A binder for the DUF4878 domain-containing protein from Cardiobacterium hominis has a mixed surface to deal with. At the site in question, oily side chains, which are best buried, lie among charged and polar ones, which need water or a well-placed partner. Covering the first kind without stranding the second was the task for a 92-residue minibinder. All structures and binding effects described here were computed by a prediction model, not measured in a laboratory.

Target sequence: MKKLIQTLCLMIFATTLAACGEKASEKTPEEVVKIFATGFISGNPEKVFEYVDFEHLSSQTGESVEKLKEQFLDEAKKERESGTYSEGIEVKIKEVTINYEEKTATVEVTIINKKDKKEDTAPVKLIKTDRGWKVRNL

Starting binder: SNLQFMRLVMSQALADEPSVEGIREVVDYARDKARRQPKSRRMIKFMLELARKIFTHRLENEPLSGESRARHTELVRMLTDMIAEVEEMERQ

Modelled complex:
């Protein structure tokens, strides 16, 4: 009886620690989208990598996570050097829908290019992982 | 925007049943964007190649029906042709 209770307490404790670790790094879906949207143009794309679901993309392409990260980093550097977004962007969050049971979110965003004032609105889909919300379909 | 294009490509490429119509939309968007924004051509090509890798990986590693296999083969051809168009634009 006492050994079974101690074993159950240890399993509960281990589960709680995993949840606490995830909680410490958590950002909201809309915060993640803002970081993601600006990262490729602000010159610090490495900070956005923790918010992209590279494991899913790796499973779909057969490419390693490391190789995919190298490819995205190289393209982000080239995009910044192009000057397309040299004056930056404005990010407006239009709508946020969160399905907590499915651990999914959709963030409707409008991106405004400050250089030419052109606007694009698109949904960005995220999943909740044990490391927090990540942009999935990129 | 680049984000909107990337989102369009990934939504169509990662669909359970990708369609010719969906990839045609990607190709049309890519062509227009590559014409209007020469500095985006490298990113456009990167995204098209990524979609092609997804479909090629499925063709090599998943048990697709004859119809699905034929469709994925056509999707790879469409993306390959558009990549070649963008590469031709870069040479001019």
């Amino acid at each position: 009886m006492k050994k079974l209770i101690q074993t159950l307490c240890l399993m509960i404790f281990a589960t709680t620690l995993a949840a606490c670790g995830e909680k410490a790094s958590e950002k909201t879906p809309e915060e993640v989208v803002k970081i993601f949207a600006t990262g490729f143009i602000s010159g610090n794309p490495e900070k956005v990598f923790e918010y992209v679901d590279f494991e899913h993309l790796s499973s779909q392409t057969g490419e390693s996570v490391e190789k995919l990260k190298e490819q995205f980093l190289d393209e982000a550097k080239k995009e910044r050097e192009s000057g397309t977004y040299s004056e930056g962007i404005e990010v407006k969050i239009k709508e946020v829908t969160i399905n907590y049971e499915e651990k999914t979110a959709t963030v409707e965003v409008t991106i405004i290019n400050k250089k030419d004032k052109k606007e694009d609105t698109a949904p960005v889909k995220l999943i909740k992982t044990d490391r927090g919300w990540k942009v999935r379909n990129l | 925007s680049n984000l909107q294009f990337m989102r369009l490509v990934m939504s169509q490429a990662l669909a359970d049943e990708p369609s010719v119509e969906g990839i045609r939309e990607v190709v049309d968007y890519a062509r227009d964007k590559a014409r209007r924004q020469p500095k985006s051509r490298r990113m456009i090509k990167f995204m098209l190649e990524l979609a092609r890798k997804i479909f090629t990986h499925r063709l090599e590693n998943e048990p697709l029906s004859g119809e699905s296999r034929a469709r994925h083969t056509e999707l790879v051809r469409m993306l390959t042709d558009m990549i070649a168009e963008v590469e031709e634009m870069e040479r001019q």

The starting model engaged the target mainly through two helices. Binder helix 1 reached from target I111 and D120 to N137 and L138, while helix 3 lay along the target's helical stretch from Q60 to K78. A script chose the mutations, building each candidate on the best design so far, called the baseline.

## Candidate 1: positions 10 and 42

Carrying M to L at position 10 and R to V at position 42, the binder was predicted to bind worse than the baseline. Binder M10 had rested on target N137 and L138, and binder R42 on target K78. Shorter, branched replacements may have lacked the reach, but the model found no reliable pose, and neither mutation could be blamed alone.

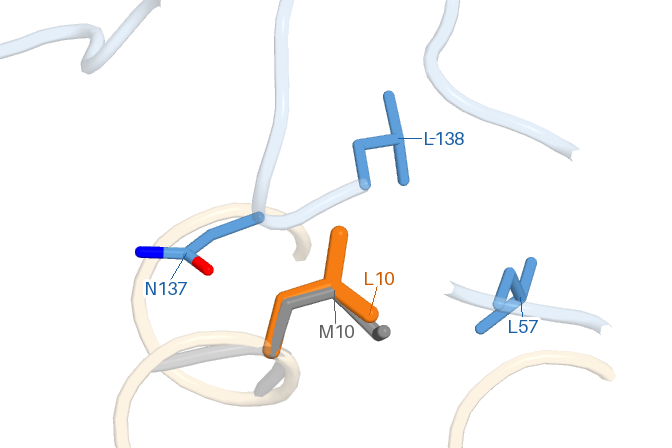
M to L at position 10, overlaid on the earlier pose near target L57, N137 and L138, with the old side chain gray, the new one orange and target residues blue. Dashes in these pictures mark polar contacts in a single prediction; a bond that most other predictions lack is treated as absent in the text.

## Candidate 2: position 14

The computed verdict on L to M at position 14 was reduced binding. The leucine, in helix 1, had sat against target Q60 and N137, and with methionine the placement became uncertain. Both are hydrophobic, so leucine's shape may have mattered.

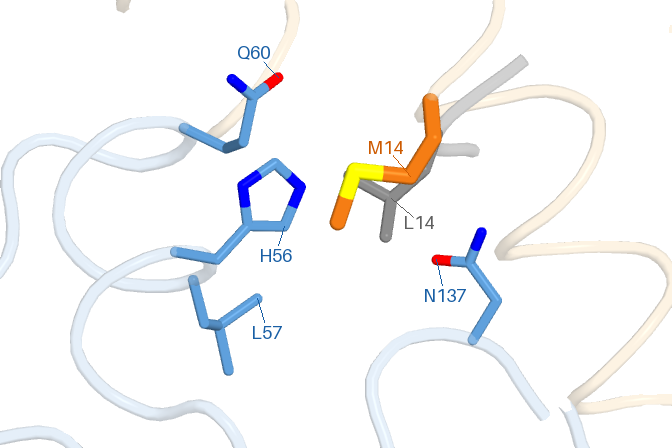
L to M at position 14, with target H56, L57, Q60 and N137.

## Candidate 3: position 39

With K to A at position 39, the modelled complex held less tightly than the baseline. This helix 3 lysine had only grazed target E79, S82 and T84, yet the variant had no dependable pose. Losing a positive charge near E79 might have contributed.

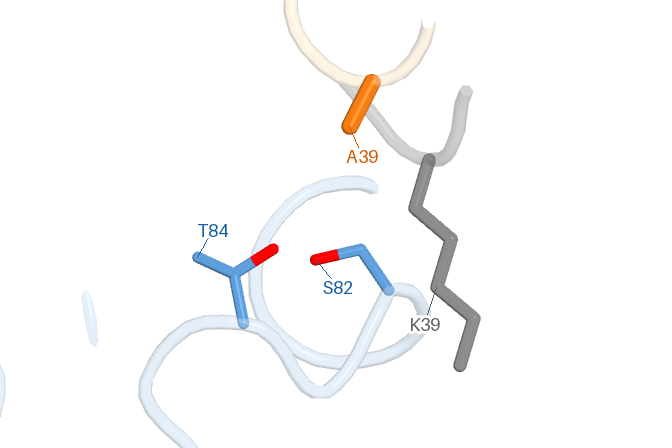
K to A at position 39, with target S82 and T84.

## Candidate 4: position 54

In terms of predicted binding, I to L at position 54 was a step backward. The isoleucine, in helix 3, had leaned on target Q60. Leucine is the same size but branches farther from the backbone, and that difference apparently sufficed to unsettle the docking.

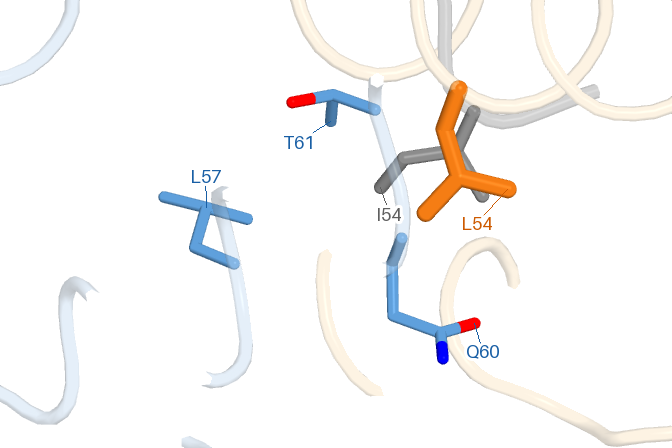
I to L at position 54, with target L57, Q60 and T61.

## Candidate 5: position 39

The complex bearing K to T at position 39 was expected to be looser than the baseline. Its pose was unresolved, as with alanine. Both replacements were short and neutral, suggesting that length or charge counted despite the lysine's faint contacts.

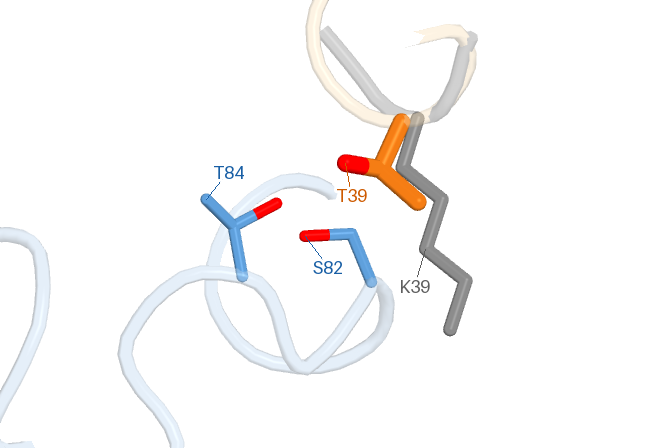
K to T at position 39, overlaid on the earlier pose near target S82 and T84.

## Candidate 6: position 14

L to R at position 14 presumably made the binder inferior to the baseline, going by the prediction. No convincing arrangement replaced leucine's contacts with target Q60 and N137. A charge near target R136 could be unwelcome, though neutral methionine had also lost ground, so fit was the broader explanation.

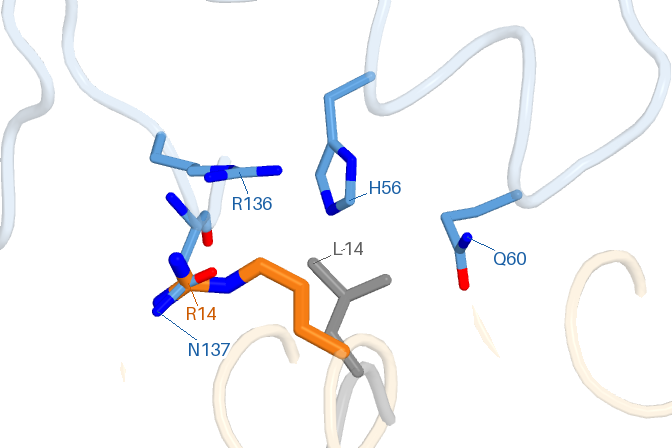
L to R at position 14, overlaid on the earlier pose near target H56, Q60, R136 and N137.

## Candidate 7: position 3

Carrying L to W at position 3, the binder was predicted to bind far better than the baseline. At the start of helix 1, leucine had touched only target I111, whereas tryptophan reached F40 too. The pose shifted, and binder R7 left target P123. The broad ring probably anchored the helix by burying more hydrophobic surface. This became the baseline.

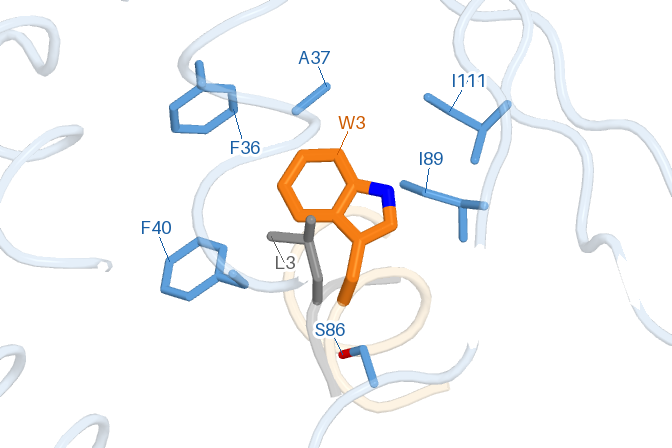
L to W at position 3, with the old binder overlaid on the new pose near target F36, A37, F40 and I111.

## Candidate 8: position 16

The computed verdict on D to W at position 16 was sharply reduced binding. This loop aspartate had no lasting contact with the target, yet the variant could not be placed reliably. The contacts did not explain the loss.

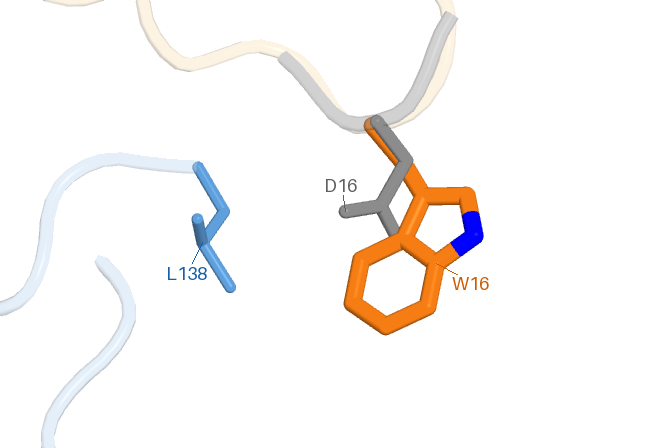
D to W at position 16, overlaid on the earlier pose near target L138.

## Candidate 9: positions 2 and 14

With N to V at position 2 and L to A at position 14, the modelled complex held far less tightly than the baseline. Binder N2 had hydrogen-bonded to target E79 and T84, which valine's side chain cannot do. Alanine offered little to replace L14 against target L57, Q60 and N137. Either loss could have left the pose undefined.

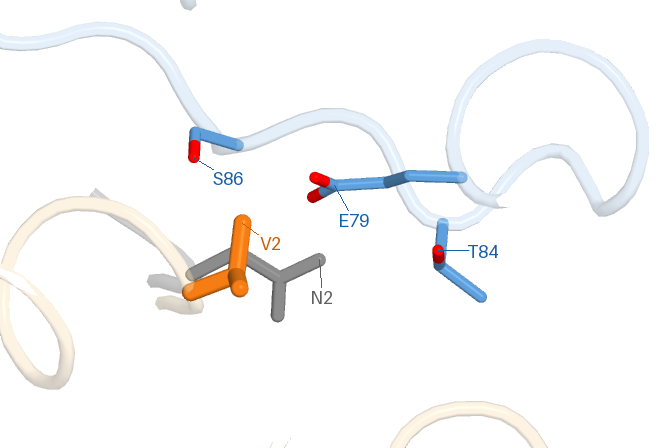
N to V at position 2, overlaid on the earlier pose near target E79, T84 and S86.

## Candidate 10: position 43

In terms of predicted binding, M to R at position 43 was an improvement. The methionine, in helix 3, had just brushed target E75. Arginine lay against target E79 and formed a salt bridge with it, while binder R42 settled onto E75. A long, positive side chain seemed to suit these two glutamates, and the mutation was kept.

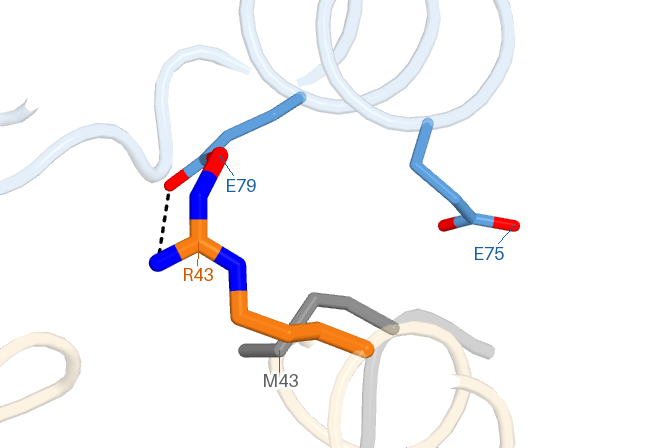
M to R at position 43, with target E75 and E79.

## Candidate 11: positions 14 and 57

The complex bearing L to Y at position 14 and H to Q at position 57 was expected to be looser than the baseline. Tyrosine kept leucine's contacts with target Q60 and N137 and added H56, L57 and R136. Glutamine, in helix 3, stayed on target Q60 and T61 but lost histidine's contact with G62 and its hydrogen bond to the S59 backbone. That bond may have outweighed the extra packing, though the mutations were not separated.

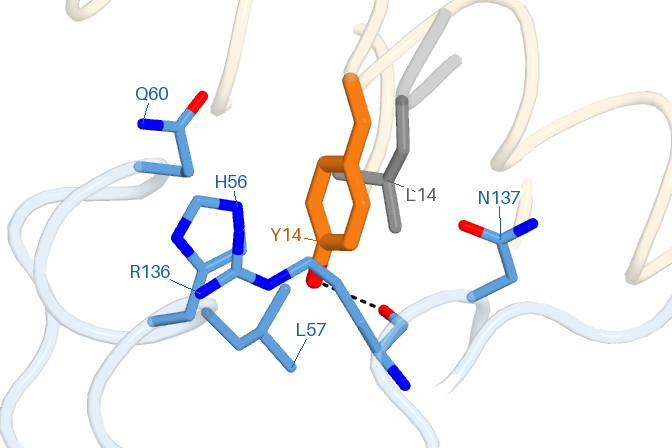
L to Y at position 14, with target H56, L57, Q60, R136 and N137.

## Candidate 12: positions 3 and 10

W to I at position 3 with M to Y at position 10 presumably made the binder far inferior to the baseline, as modelled. Binder W3 had covered target F36, A37, F40 and I111, and M10 had met target L138. No trustworthy pose remained. Shrinking the tryptophan was the natural suspect given candidate 7, but the tyrosine may have contributed.

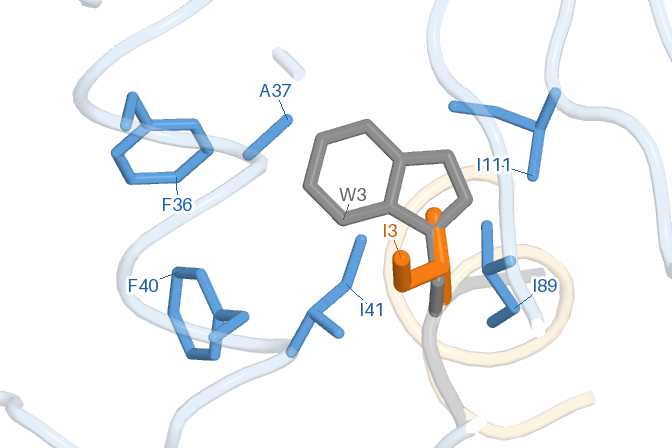
W to I at position 3, overlaid on the earlier pose near target F36, A37, F40 and I111.

## Candidate 13: positions 46 and 50

Carrying F to R at position 46 and L to Y at position 50, the binder was predicted to bind far worse than the baseline. These residues sat a turn apart in helix 3 and both pressed on target F72, with F46 also meeting Q71 and E75. Adding charge and bulk probably disrupted that hydrophobic cluster, although the pose was too uncertain to show how.

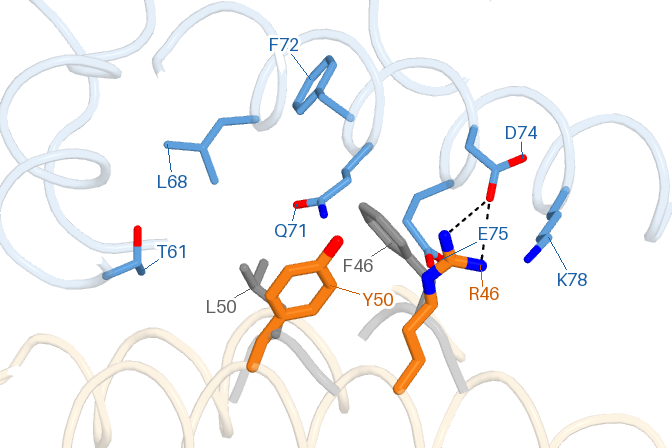
F to R at position 46 and L to Y at position 50, with target L68, Q71, F72 and E75.

## Candidate 14: position 54

The computed verdict on I to Y at position 54 was greatly reduced binding. Isoleucine had fitted against target Q60 and T61, and the tyrosine variant found no settled placement. Since leucine had also fared worse, this spot appeared to favor isoleucine's compact shape.

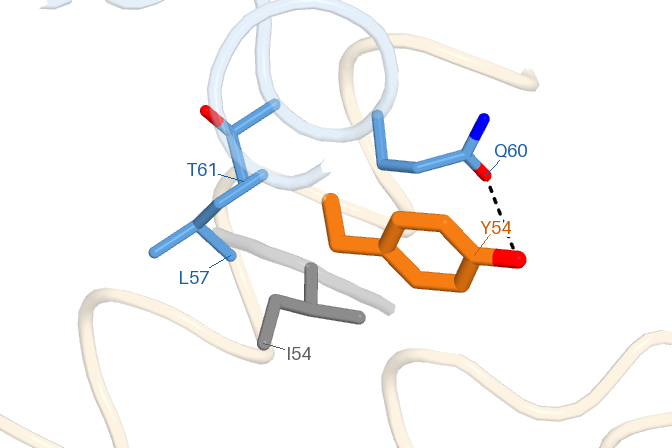
I to Y at position 54, with target L57, Q60 and T61.

## Candidate 15: positions 6 and 39

With M to A at position 6 and K to R at position 39, the modelled complex held more tightly than the baseline. Methionine had lain on target F36 and F40, while alanine only skimmed N137 and L138. Arginine gave up lysine's contact with target T84 and found no regular partner.

Elsewhere, binder S1 gained a hydrogen bond to target D120 and binder W3 reached target V109, although binder R42 no longer packed against target E75. Perhaps alanine let helix 1 reseat while arginine preserved the charge. Neither could be credited alone, and both were carried forward.

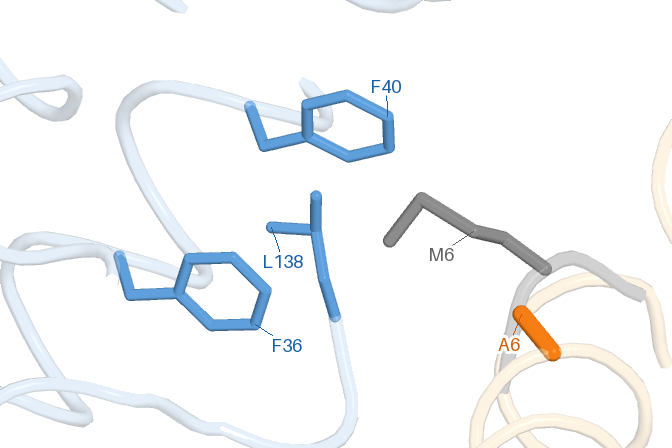
M to A at position 6, with target F36, F40 and L138.

## Candidate 16: positions 42 and 43

In terms of predicted binding, R to D at position 42 with R to K at position 43 was a step backward. Both arginines had formed salt bridges with target E75, and R43 another with E79. Aspartate removed a like-charge pairing with target K78 but hardly met E75, while lysine kept packing and a backbone hydrogen bond there. The vanished salt bridges were a plausible cause.

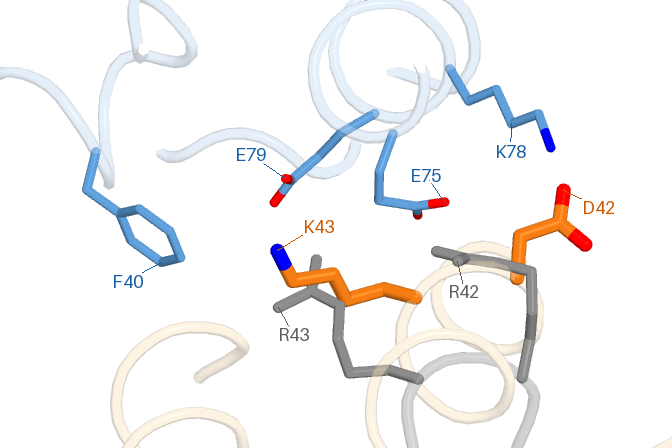
R to K at position 43 and R to D at position 42, with target E75, K78 and E79.

## Candidate 17: position 19

The complex bearing S to T at position 19 was expected to be looser than the baseline. Neither loop residue engaged the target consistently. Helix 3 gained contacts while others were lost, including binder Q4's hydrogen bond to the target T121 backbone, but why an added methyl group did this was unclear.

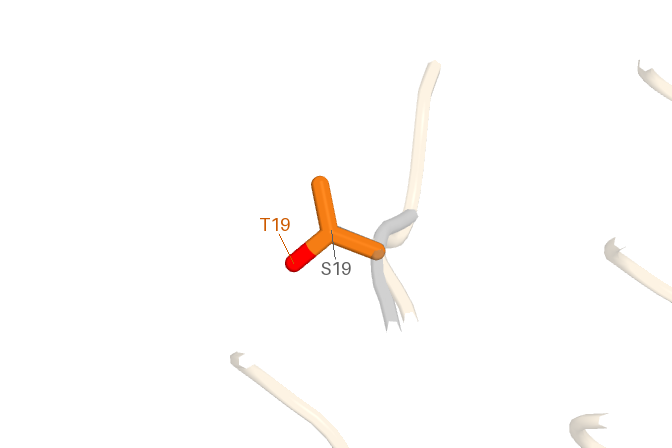
S to T at position 19, with the old binder overlaid on the new pose and no target residue close enough to draw.

## Candidate 18: positions 41 and 43

R to Y at position 41 with R to F at position 43 presumably made the binder far inferior to the baseline, according to the model. Position 41 had no persistent target contact either way. Phenylalanine scarcely reached target E75 and E79, where arginine had made salt bridges, and binder S1 and Q4 lost hydrogen bonds too. Removing the charge at 43 was the likelier cause, consistent with candidate 10.

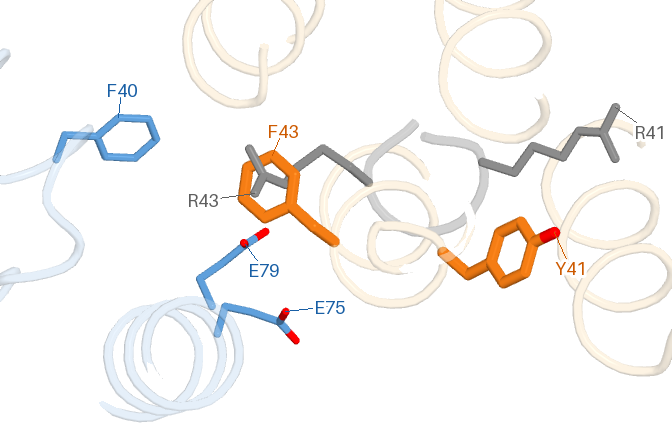
R to F at position 43 and R to Y at position 41, with target F40, E75 and E79.

## Candidate 19: positions 4 and 42

Carrying Q to S at position 4 and R to Y at position 42, the binder was predicted to bind better than the baseline. Serine gave up glutamine's hydrogen bond to the target T121 backbone but bonded to target D120 through both side chain and backbone. Binder W3 added its own backbone bond to D120, while binder M10 left target L138.

Tyrosine lay across target E75 and K78, sacrificing arginine's salt bridge but removing the positive charge beside K78. Either mutation could have supplied the gain, and both were kept.

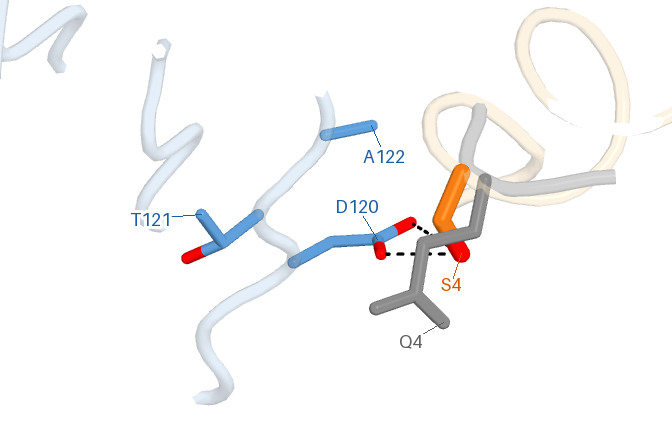
Q to S at position 4, with target D120, T121 and A122.

## What the predictions favor

Candidate 19 was the best design overall, with a confidently modelled interface and far better predicted binding than the start. It carried W3, S4, A6, R39, Y42 and R43.

Final binder: SNWSFARLVMSQALADEPSVEGIREVVDYARDKARRQPRSRYRIKFMLELARKIFTHRLENEPLSGESRARHTELVRMLTDMIAEVEEMERQ

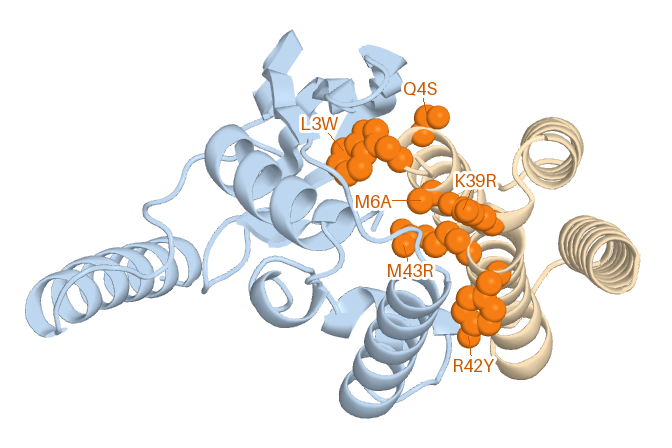
The whole final complex, with the target pale blue, the binder pale orange and side chains that differ from the start as orange spheres.

At the start of helix 1, the predictions favored a large aromatic anchor, with binder W3 against target F36, A37, I41, V109, I111 and V124. Beside it, binder S1 and S4 offered hydrogen bonds to target D120. Farther along, binder R7 bonded to the backbone of target N137 and L138, and binder S11 to N137. Small residues at 4 and 6 appeared acceptable, though each arrived with another mutation.

Along helix 3, the models favored arginine at 43 facing the target's glutamates, a long positive residue at 39, and hydrophobic F46 and L50 over target F72, with tyrosine a workable choice at 42. Binder L14 and I54 fitted around target Q60, supported by binder H57's hydrogen bond to the target S59 backbone and a salt bridge from binder K53 to target E63.

The predictions argued against shrinking the anchor, removing the positive charge at 39 or 43, and disturbing the cluster on target F72. They also discouraged even conservative swaps at 14 and 54, and warned against treating loop positions 16 and 19 as free to change merely because they lacked steady target contacts.